# Fitting a Nanobody to a Bacterial GIY-YIG Domain Protein

A protein surface that mixes hydrocarbon with charge sets a binder two tasks. Nonpolar side chains are best covered and kept from water, while charged ones are costly to bury without a partner. The site considered here, on a bacterial GIY-YIG domain-containing protein, poses both: leucines, alanines and other nonpolar residues on a helix and the neighboring strands lie among arginines and glutamates.

The target sequence is: MTVDILRPAWVYIVECADGTLYTGWAYDPDARARRHNSGQGAKYTRSRLPVRLVYREAVPDATAARKREYALKQLSRPAKLALIANELTANET

The binder is a nanobody (VHH), with the starting sequence: QLQLVESGGGLVQAGGSMRLSCAASRNVGRYAMGWHRQAPGKQRELVAKIYREYTSYADSVKGRFTISRDNTKNTVYLQMNSLKVEDTAVYYCAARDPDRSEAYWGQGTQVTVSS

Structure prediction before any mutation:
Amino acid sequence: MTVDILRPAWVYIVECADGTLYTGWAYDPDARARRHNSGQGAKYTRSRLPVRLVYREAVPDATAARKREYALKQLSRPAKLALIANELTANET
Amino acid sequence: QLQLVESGGGLVQAGGSMRLSCAASRNVGRYAMGWHRQAPGKQRELVAKIYREYTSYADSVKGRFTISRDNTKNTVYLQMNSLKVEDTAVYYCAARDPDRSEAYWGQGTQVTVSS
Repeated sequence: MTVDILRPAWVYIVECADGTLYTGWAYDPDARARRHNSGQGAKYTRSRLPVRLVYREAVPDATAARKREYALKQLSRPAKLALIANELTANET
Repeated sequence: QLQLVESGGGLVQAGGSMRLSCAASRNVGRYAMGWHRQAPGKQRELVAKIYREYTSYADSVKGRFTISRDNTKNTVYLQMNSLKVEDTAVYYCAARDPDRSEAYWGQGTQVTVSS
């Protein structure tokens, strides 16, 4: 039997022009952020352009991405900001 | 190219207060900013960080140090109260853009707490 090729996916957060945070998943988060900025993204982001990609997290596949996206969407704004900030300051030496 | 310049360090007696400033060469409102310190013979450690309204502190300084920013002046501050001899270190300002992996560091300012 052939082994299915893993297609890595990403969970991401964008910061909208009004300062709010939007969580999604994509196979290519940079391409998805550009799609948001072209107005071809989610209804939420279309009225809050431009958006800026502030968080990326690689996961093994789309199933993992949907599960992780759901978990991140449950976070409060302070918890999302902490997640973003902790990623930026993890023990640089 | 972002440049960071720390100021405000010096000699202070234990129990005293001091405020450090970190002046940025351009707007840093989008950056995560932090203060690190390095005592002689020790590894550099994160002391405080700020991103938007989120702040956090090392356990050793909680309740004594406060990080803040004034985006109109492109400046980040570290207010240090109830200083201890153990706070003696070179303090460094750092900035990181969440959209990129680039990190920027100042040259450091010496803080010496005497008993």

All structures and effects on binding described here are computed, not measured, with each outcome reflecting how a structure prediction model rates the interface. Residues are numbered sequentially along each chain, without an antibody numbering scheme.

In the starting model, the binder's second complementarity-determining region (CDR2) lies along the target helix around Leu81 and Ala85, while CDR1 and CDR3 reach target Arg52 and Leu88. Both chains have an arginine at position 52. Every substitution is in the binder, and each mutant is compared with the parent, meaning the best design up to that point.

## 1. Ala103→Asp

The Ala103→Asp substitution in CDR3 leaves predicted binding essentially unchanged. Alanine only grazes target Glu92, and aspartate finds no steady partner. Elsewhere, binder Arg96 gains a hydrogen bond to the backbone of target Glu87, while binder Lys49 loses one to target Thr89, changes that may offset each other. The parent keeps Ala103.

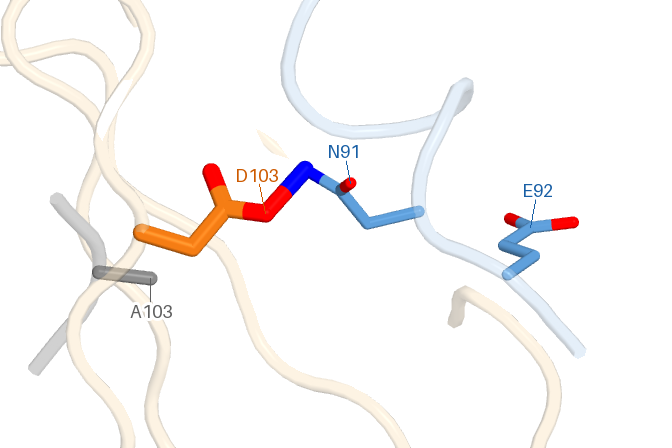
Ala103→Asp near target Asn91 and Glu92, with the old side chain in gray, the new one in orange and target residues in blue. The close-ups each come from a single predicted structure, whose polar contacts are dashed; the discussion ignores those that don't recur across predictions.

## 2. Glu53→Asp

The calculation disfavors Glu53→Asp in CDR2. The parent's glutamate forms a salt bridge with target Arg77 and rests against target Leu81, whereas the mutant cannot be placed reliably on the target. Aspartate keeps the charge but is one methylene shorter, which suggests that reach matters here. Glu53 stays.

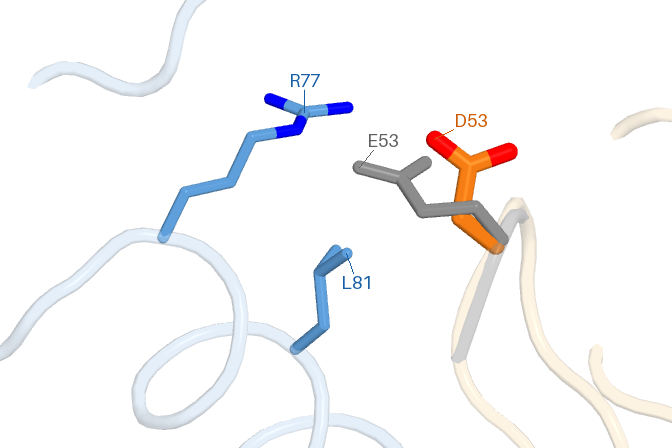
Glu53→Asp beside target Arg77 and Leu81.

## 3. Tyr54→Leu

The Tyr54→Leu mutant is predicted to bind worse. In the parent, this CDR2 tyrosine covers Leu81, Ala82 and Ala85 on the target helix; with leucine, the model settles on no dependable arrangement. A broad ring probably covers the shallow surface formed by the alanines better than a smaller, branched side chain can. Tyrosine is retained.

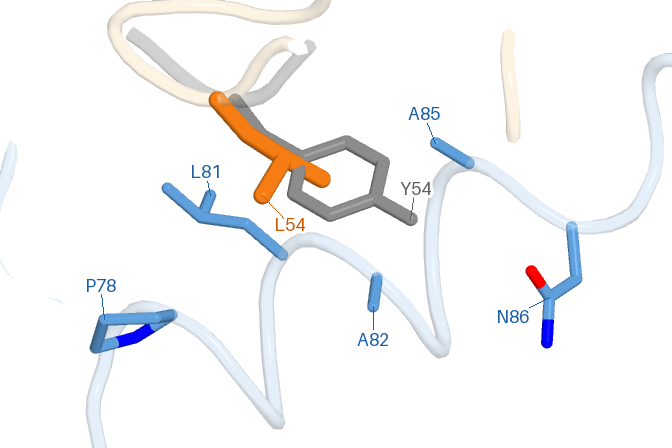
Tyr54→Leu with target Pro78, Leu81, Ala82, Ala85 and Asn86.

## 4. Glu53→Val

Glu53→Val is computed to be strongly unfavorable. Valine has no carboxylate to pair with target Arg77, and the predicted complex is too uncertain to show whether contact with target Leu81 survives. The penalty exceeds that for aspartate, as might be expected when both charge and length are lost. The parent is unchanged.

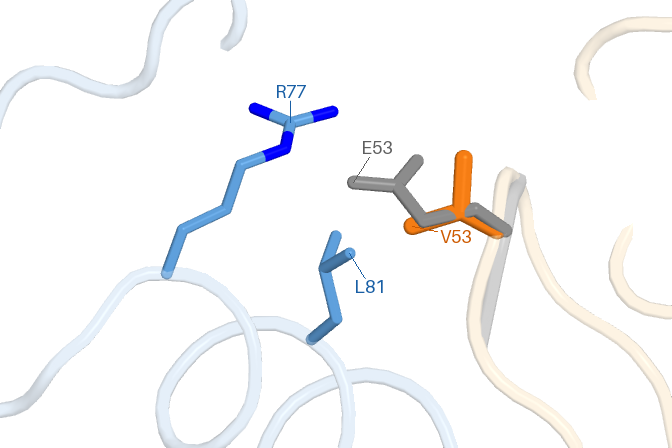
Glu53→Val superimposed on the parent's pose, with target Arg77 and Leu81.

## 5. Arg52→Asn

With Arg52→Asn in CDR2, the nanobody is predicted to bind worse. The binder's arginine forms a salt bridge with target Glu15 and lies against target Leu81, although it also sits near the positive charge of the target's own Arg52. The mutant yields no trustworthy complex. Short, neutral asparagine would remove that repulsion, but the ion pair and packing appear to be worth more, and arginine stays.

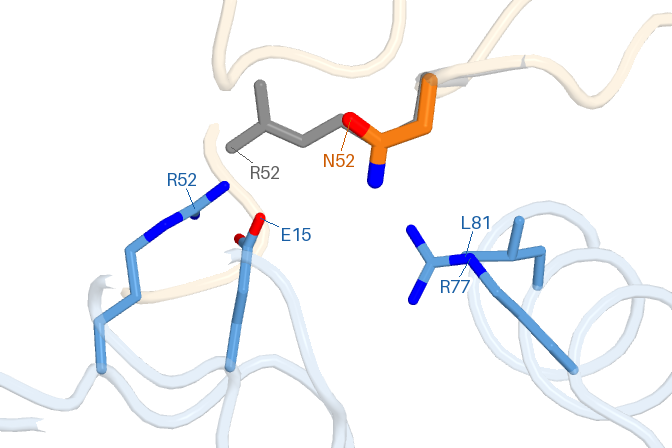
Binder Arg52→Asn among target Glu15, Arg52, Arg77 and Leu81.

## 6. Pro98→Ser

The calculation favors Pro98→Ser in CDR3. Proline makes nonpolar contact with target Val54 and Leu88. Serine keeps the Val54 contact and forms hydrogen bonds to target Arg52 and the backbone of target Leu53, while binder Tyr51 extends its packing to target Ala85 and Leu88.

Unlike proline, serine offers a hydroxyl, a backbone NH and a flexible main chain, which may help the loop meet the polar groups of the target strand. This mutant becomes the parent.

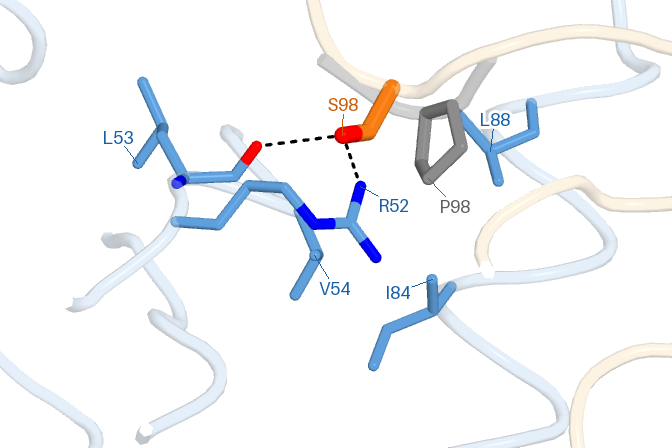
Pro98→Ser with target Arg52, Leu53, Val54, Ile84 and Leu88.

## 7. Tyr51→Asn

The Tyr51→Asn mutant is predicted to bind far worse. This CDR2 tyrosine lies across target Leu81, Ile84, Ala85 and Leu88, the nonpolar face of the helix. Asparagine is probably too small and too polar to cover that face, although the mutant's placement is too doubtful to inspect. The parent keeps Tyr51.

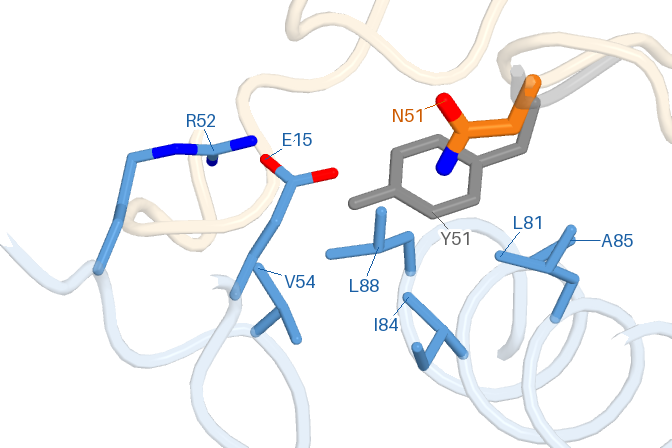
Tyr51→Asn overlaid on the parent's pose, with target residues including Glu15, Leu81, Ile84, Ala85 and Leu88.

## 8. Glu53→Trp

Glu53→Trp is strongly disfavored by the calculation. The carboxylate that pairs with target Arg77 is gone, and no credible bound arrangement emerges. Tryptophan has ample surface to offer target Leu81, yet bulk apparently cannot replace the salt bridge. Taken with aspartate and valine, it points to a need for negative charge at glutamate's length, and Glu53 remains.

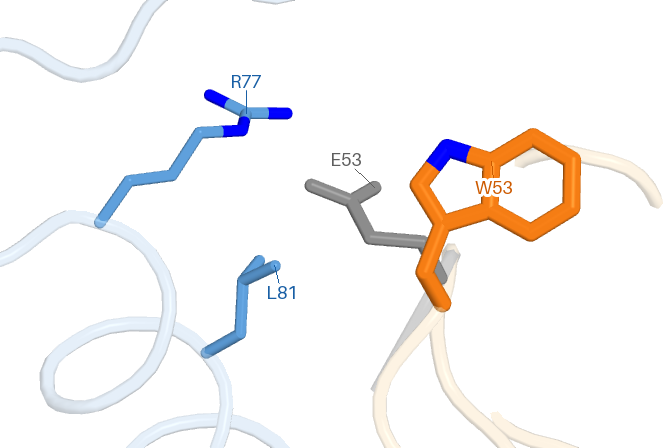
Glu53→Trp next to target Arg77 and Leu81.

## 9. Met33→Val

Met33→Val in CDR1 is computed to be favorable. Neither side chain makes steady contact with the target, so direct contacts do not explain the result. Elsewhere, binder Arg100 now meets target Arg56, and binder Trp105 meets target Glu92. The β-branched valine may alter packing within the nanobody and so shift its loops. The substitution is carried forward.

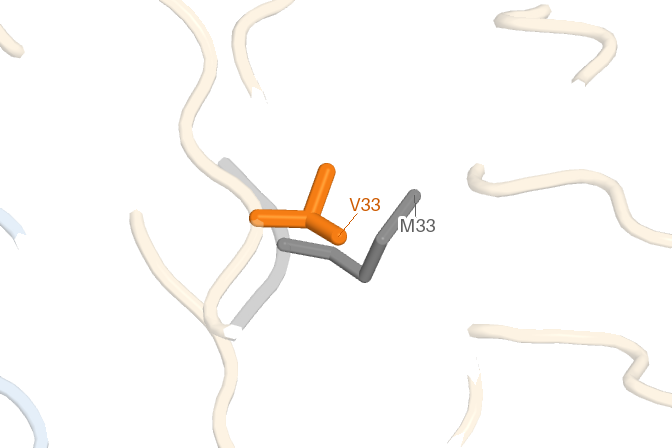
Met33→Val, with no target residue close enough to be drawn.

## 10. Asp97→Glu

The Asp97→Glu mutant is predicted to bind better. In the parent, this CDR3 aspartate forms a salt bridge with target Arg52; glutamate instead hydrogen-bonds to that residue through its backbone. Binder Arg30 also gains a backbone hydrogen bond to target Arg52, binder Lys49 meets target Ala85, and binder Asp99 pairs with target Arg56.

Against these gains, Lys49 loses its hydrogen bond to target Thr89, and target Leu88 loses both its packing with binder Tyr51 and the hydrogen bond from its backbone to binder Arg96. The benefit may therefore come from a broad readjustment more than from any one bond. Glu97 joins the parent.

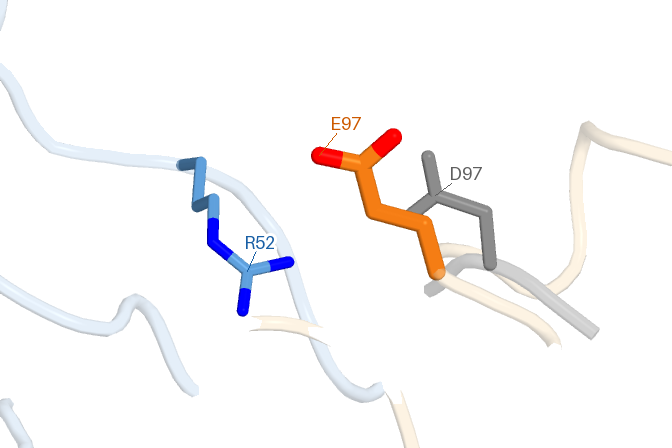
Asp97→Glu beside target Arg52.

## 11. Arg96→Tyr

Arg96→Tyr in CDR3 is computed to be unfavorable. The parent's arginine leans on target Leu88, but the mutant docks differently, with its tyrosine against target Leu6. A rigid ring may fit poorly where arginine's long, flexible chain lies, though the changed pose makes any local explanation tentative. Arg96 is retained.

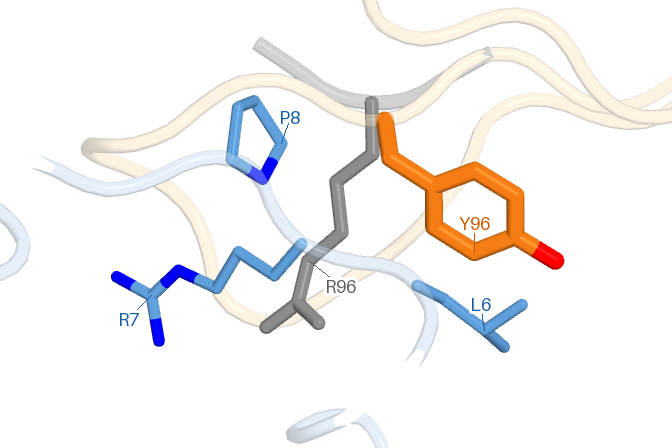
Arg96→Tyr with the parent superimposed on the mutant's pose, near target Leu6, Arg7 and Pro8.

## 12. Glu97→Gln

The calculation is indifferent to Glu97→Gln. The backbone hydrogen bond to target Arg52 gives way to glancing contacts with target Arg52, Val54 and Leu88. Since glutamine matches glutamate, and glutamate is preferred to aspartate, length seems to count for more than charge at this position. The parent keeps Glu97.

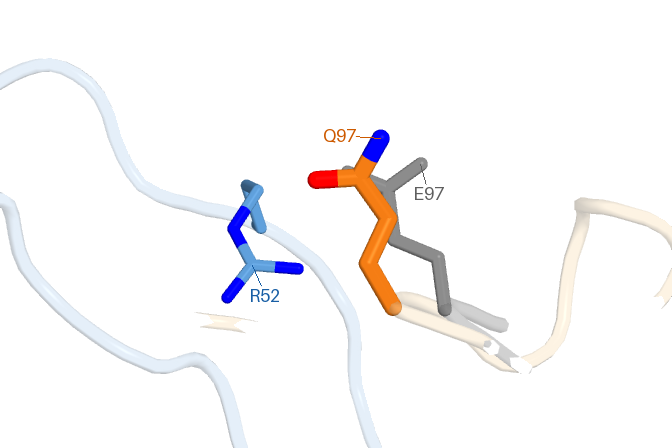
Glu97→Gln beside target Arg52.

## 13. Asp99→Leu

Asp99→Leu in CDR3 is favored by the calculation. Aspartate forms a salt bridge with target Arg56 but lies close to the negative charge of target Glu87. Leucine nestles among target Leu53, Val54, Tyr55, Arg56, Glu87 and Leu88, and its backbone hydrogen-bonds to that of Leu53. Binder Glu97 also comes to rest against target Arg52. One close approach of like charges disappears (binder Arg100 and target Arg56), and another appears (binder Arg52 and target Arg77).

Even charged side chains have hydrocarbon stems, and a nonpolar residue can use these along with the nearby leucines and valine. That packing, with relief from the Glu87 repulsion, plausibly outweighs the lost salt bridge. This mutant becomes the parent.

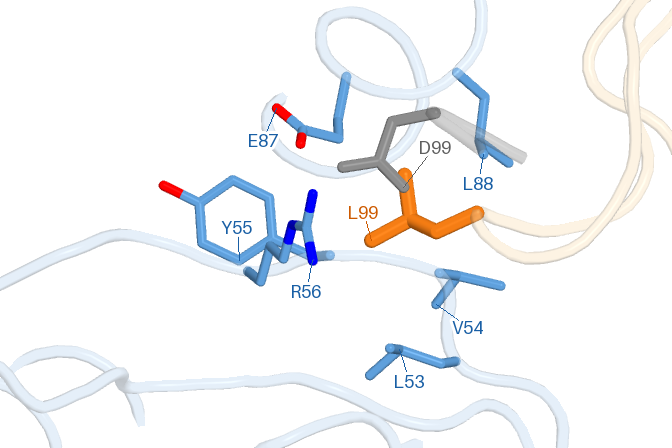
Asp99→Leu among target Leu53, Val54, Tyr55, Arg56, Glu87 and Leu88.

## 14. Arg30→Gln

The Arg30→Gln mutant is predicted to bind about as well as the parent. This CDR1 arginine lies against target Arg52 despite their shared charge. Glutamine preserves the contact, removes the repulsion and makes a hydrogen bond to the same residue through its backbone. The contacts do not explain why this brings no clear gain, and Arg30 stays.

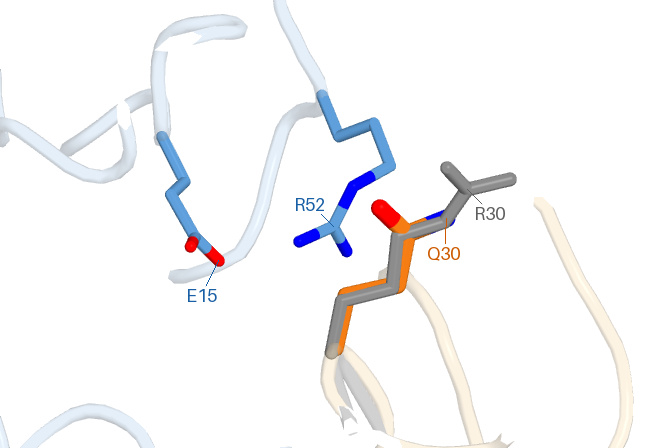
Arg30→Gln near target Glu15 and Arg52.

## 15. Ala32→Ile

The calculation strongly disfavors Ala32→Ile in CDR1. Alanine sits directly against target Leu88, and with isoleucine the model finds no convincing way to dock the nanobody. The likely cause is crowding, since a space that suits a methyl group may not admit a larger, branched side chain. Alanine is retained.

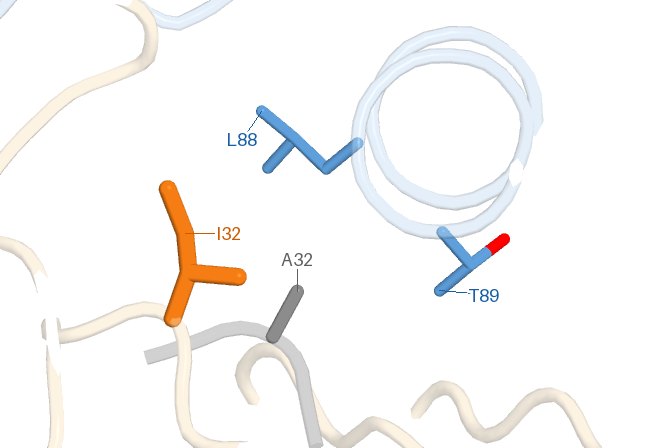
Ala32→Ile next to target Leu88 and Thr89.

## 16. Leu99→Ile

Leu99→Ile is computed to be roughly neutral. Isoleucine keeps the main-chain hydrogen bond with target Leu53 and the packing against target Leu53 through Arg56 and Glu87, losing only the contact with target Leu88. This patch appears to accept either branching pattern in an aliphatic residue of this size. The parent keeps Leu99.

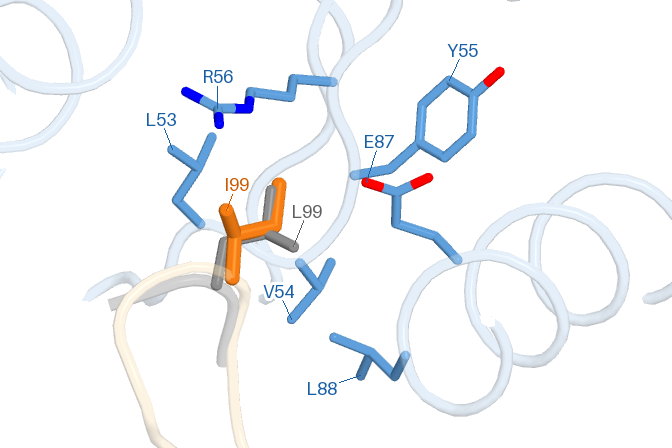
Leu99→Ile among target Leu53, Val54, Tyr55, Arg56, Glu87 and Leu88.

## 17. Tyr51→Gly

With Tyr51→Gly, predicted binding is much worse. In the current parent, tyrosine hydrogen-bonds to target Glu15 and covers target Leu81, Ile84 and Ala85. Glycine has no side chain for either role, and the mutant's position on the target is left uncertain. As with asparagine, loss of the large ring is the probable cause. Tyr51 stays.

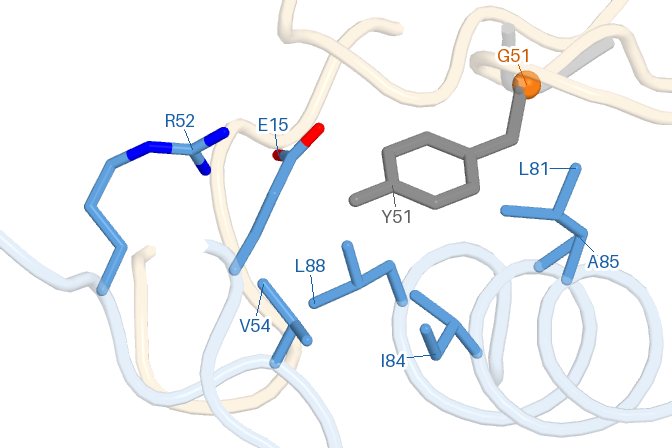
Tyr51→Gly overlaid on the parent's pose, with target residues including Glu15, Leu81, Ile84 and Ala85.

## The resulting design

The best design of the series combines Met33→Val, Asp97→Glu, Pro98→Ser and Asp99→Leu. It is predicted to bind far better than the starting nanobody, and its interface is modeled with confidence.

Its sequence is: QLQLVESGGGLVQAGGSMRLSCAASRNVGRYAVGWHRQAPGKQRELVAKIYREYTSYADSVKGRFTISRDNTKNTVYLQMNSLKVEDTAVYYCAARESLRSEAYWGQGTQVTVSS

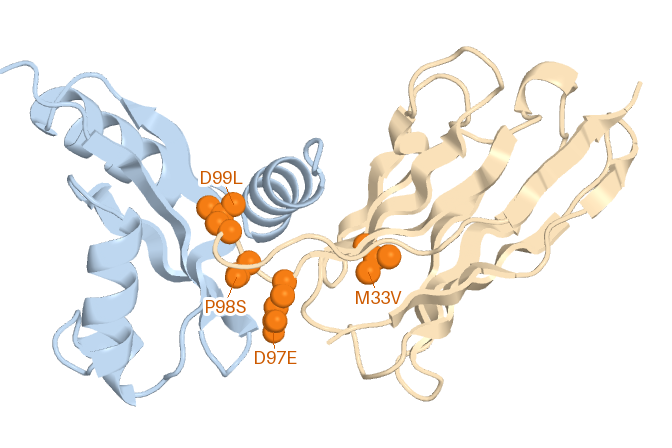
The whole final complex, with the target in pale blue, the binder in pale orange and the side chains that differ from the start as orange spheres.

## What this target asks of a binder

Along the target helix, the predictions favor a CDR2 that combines aromatic rings with long, charged side chains. Binder Tyr51 and Tyr54 cover the nonpolar face around target Leu81 and Ala85, while binder Arg52 and Glu53 pair with target Glu15 and Arg77, respectively. Against target Leu88, the preferred binder residues are a small alanine at position 32 and a flexible arginine at 96.

Toward the target strands, the calculations favor leucine or isoleucine at binder position 99 and a side chain of glutamate or glutamine length at 97. Serine is preferred to proline at 98, although its hydrogen bonds are not among the final model's contacts. Valine is preferred to methionine at 33, apparently for indirect reasons, and positions 30 and 103 tolerate the one alternative tried at each.

The largest predicted penalties come from removing the ring of binder Tyr51, putting a hydrophobic residue in place of Glu53, or enlarging Ala32 to isoleucine. The predictions also argue against shortening Glu53, and against asparagine at 52, leucine at 54 or tyrosine at 96. They do not reward every salt bridge: those made by CDR2 appear worth keeping, while those at binder positions 97 and 99 are lost in mutants computed to bind better.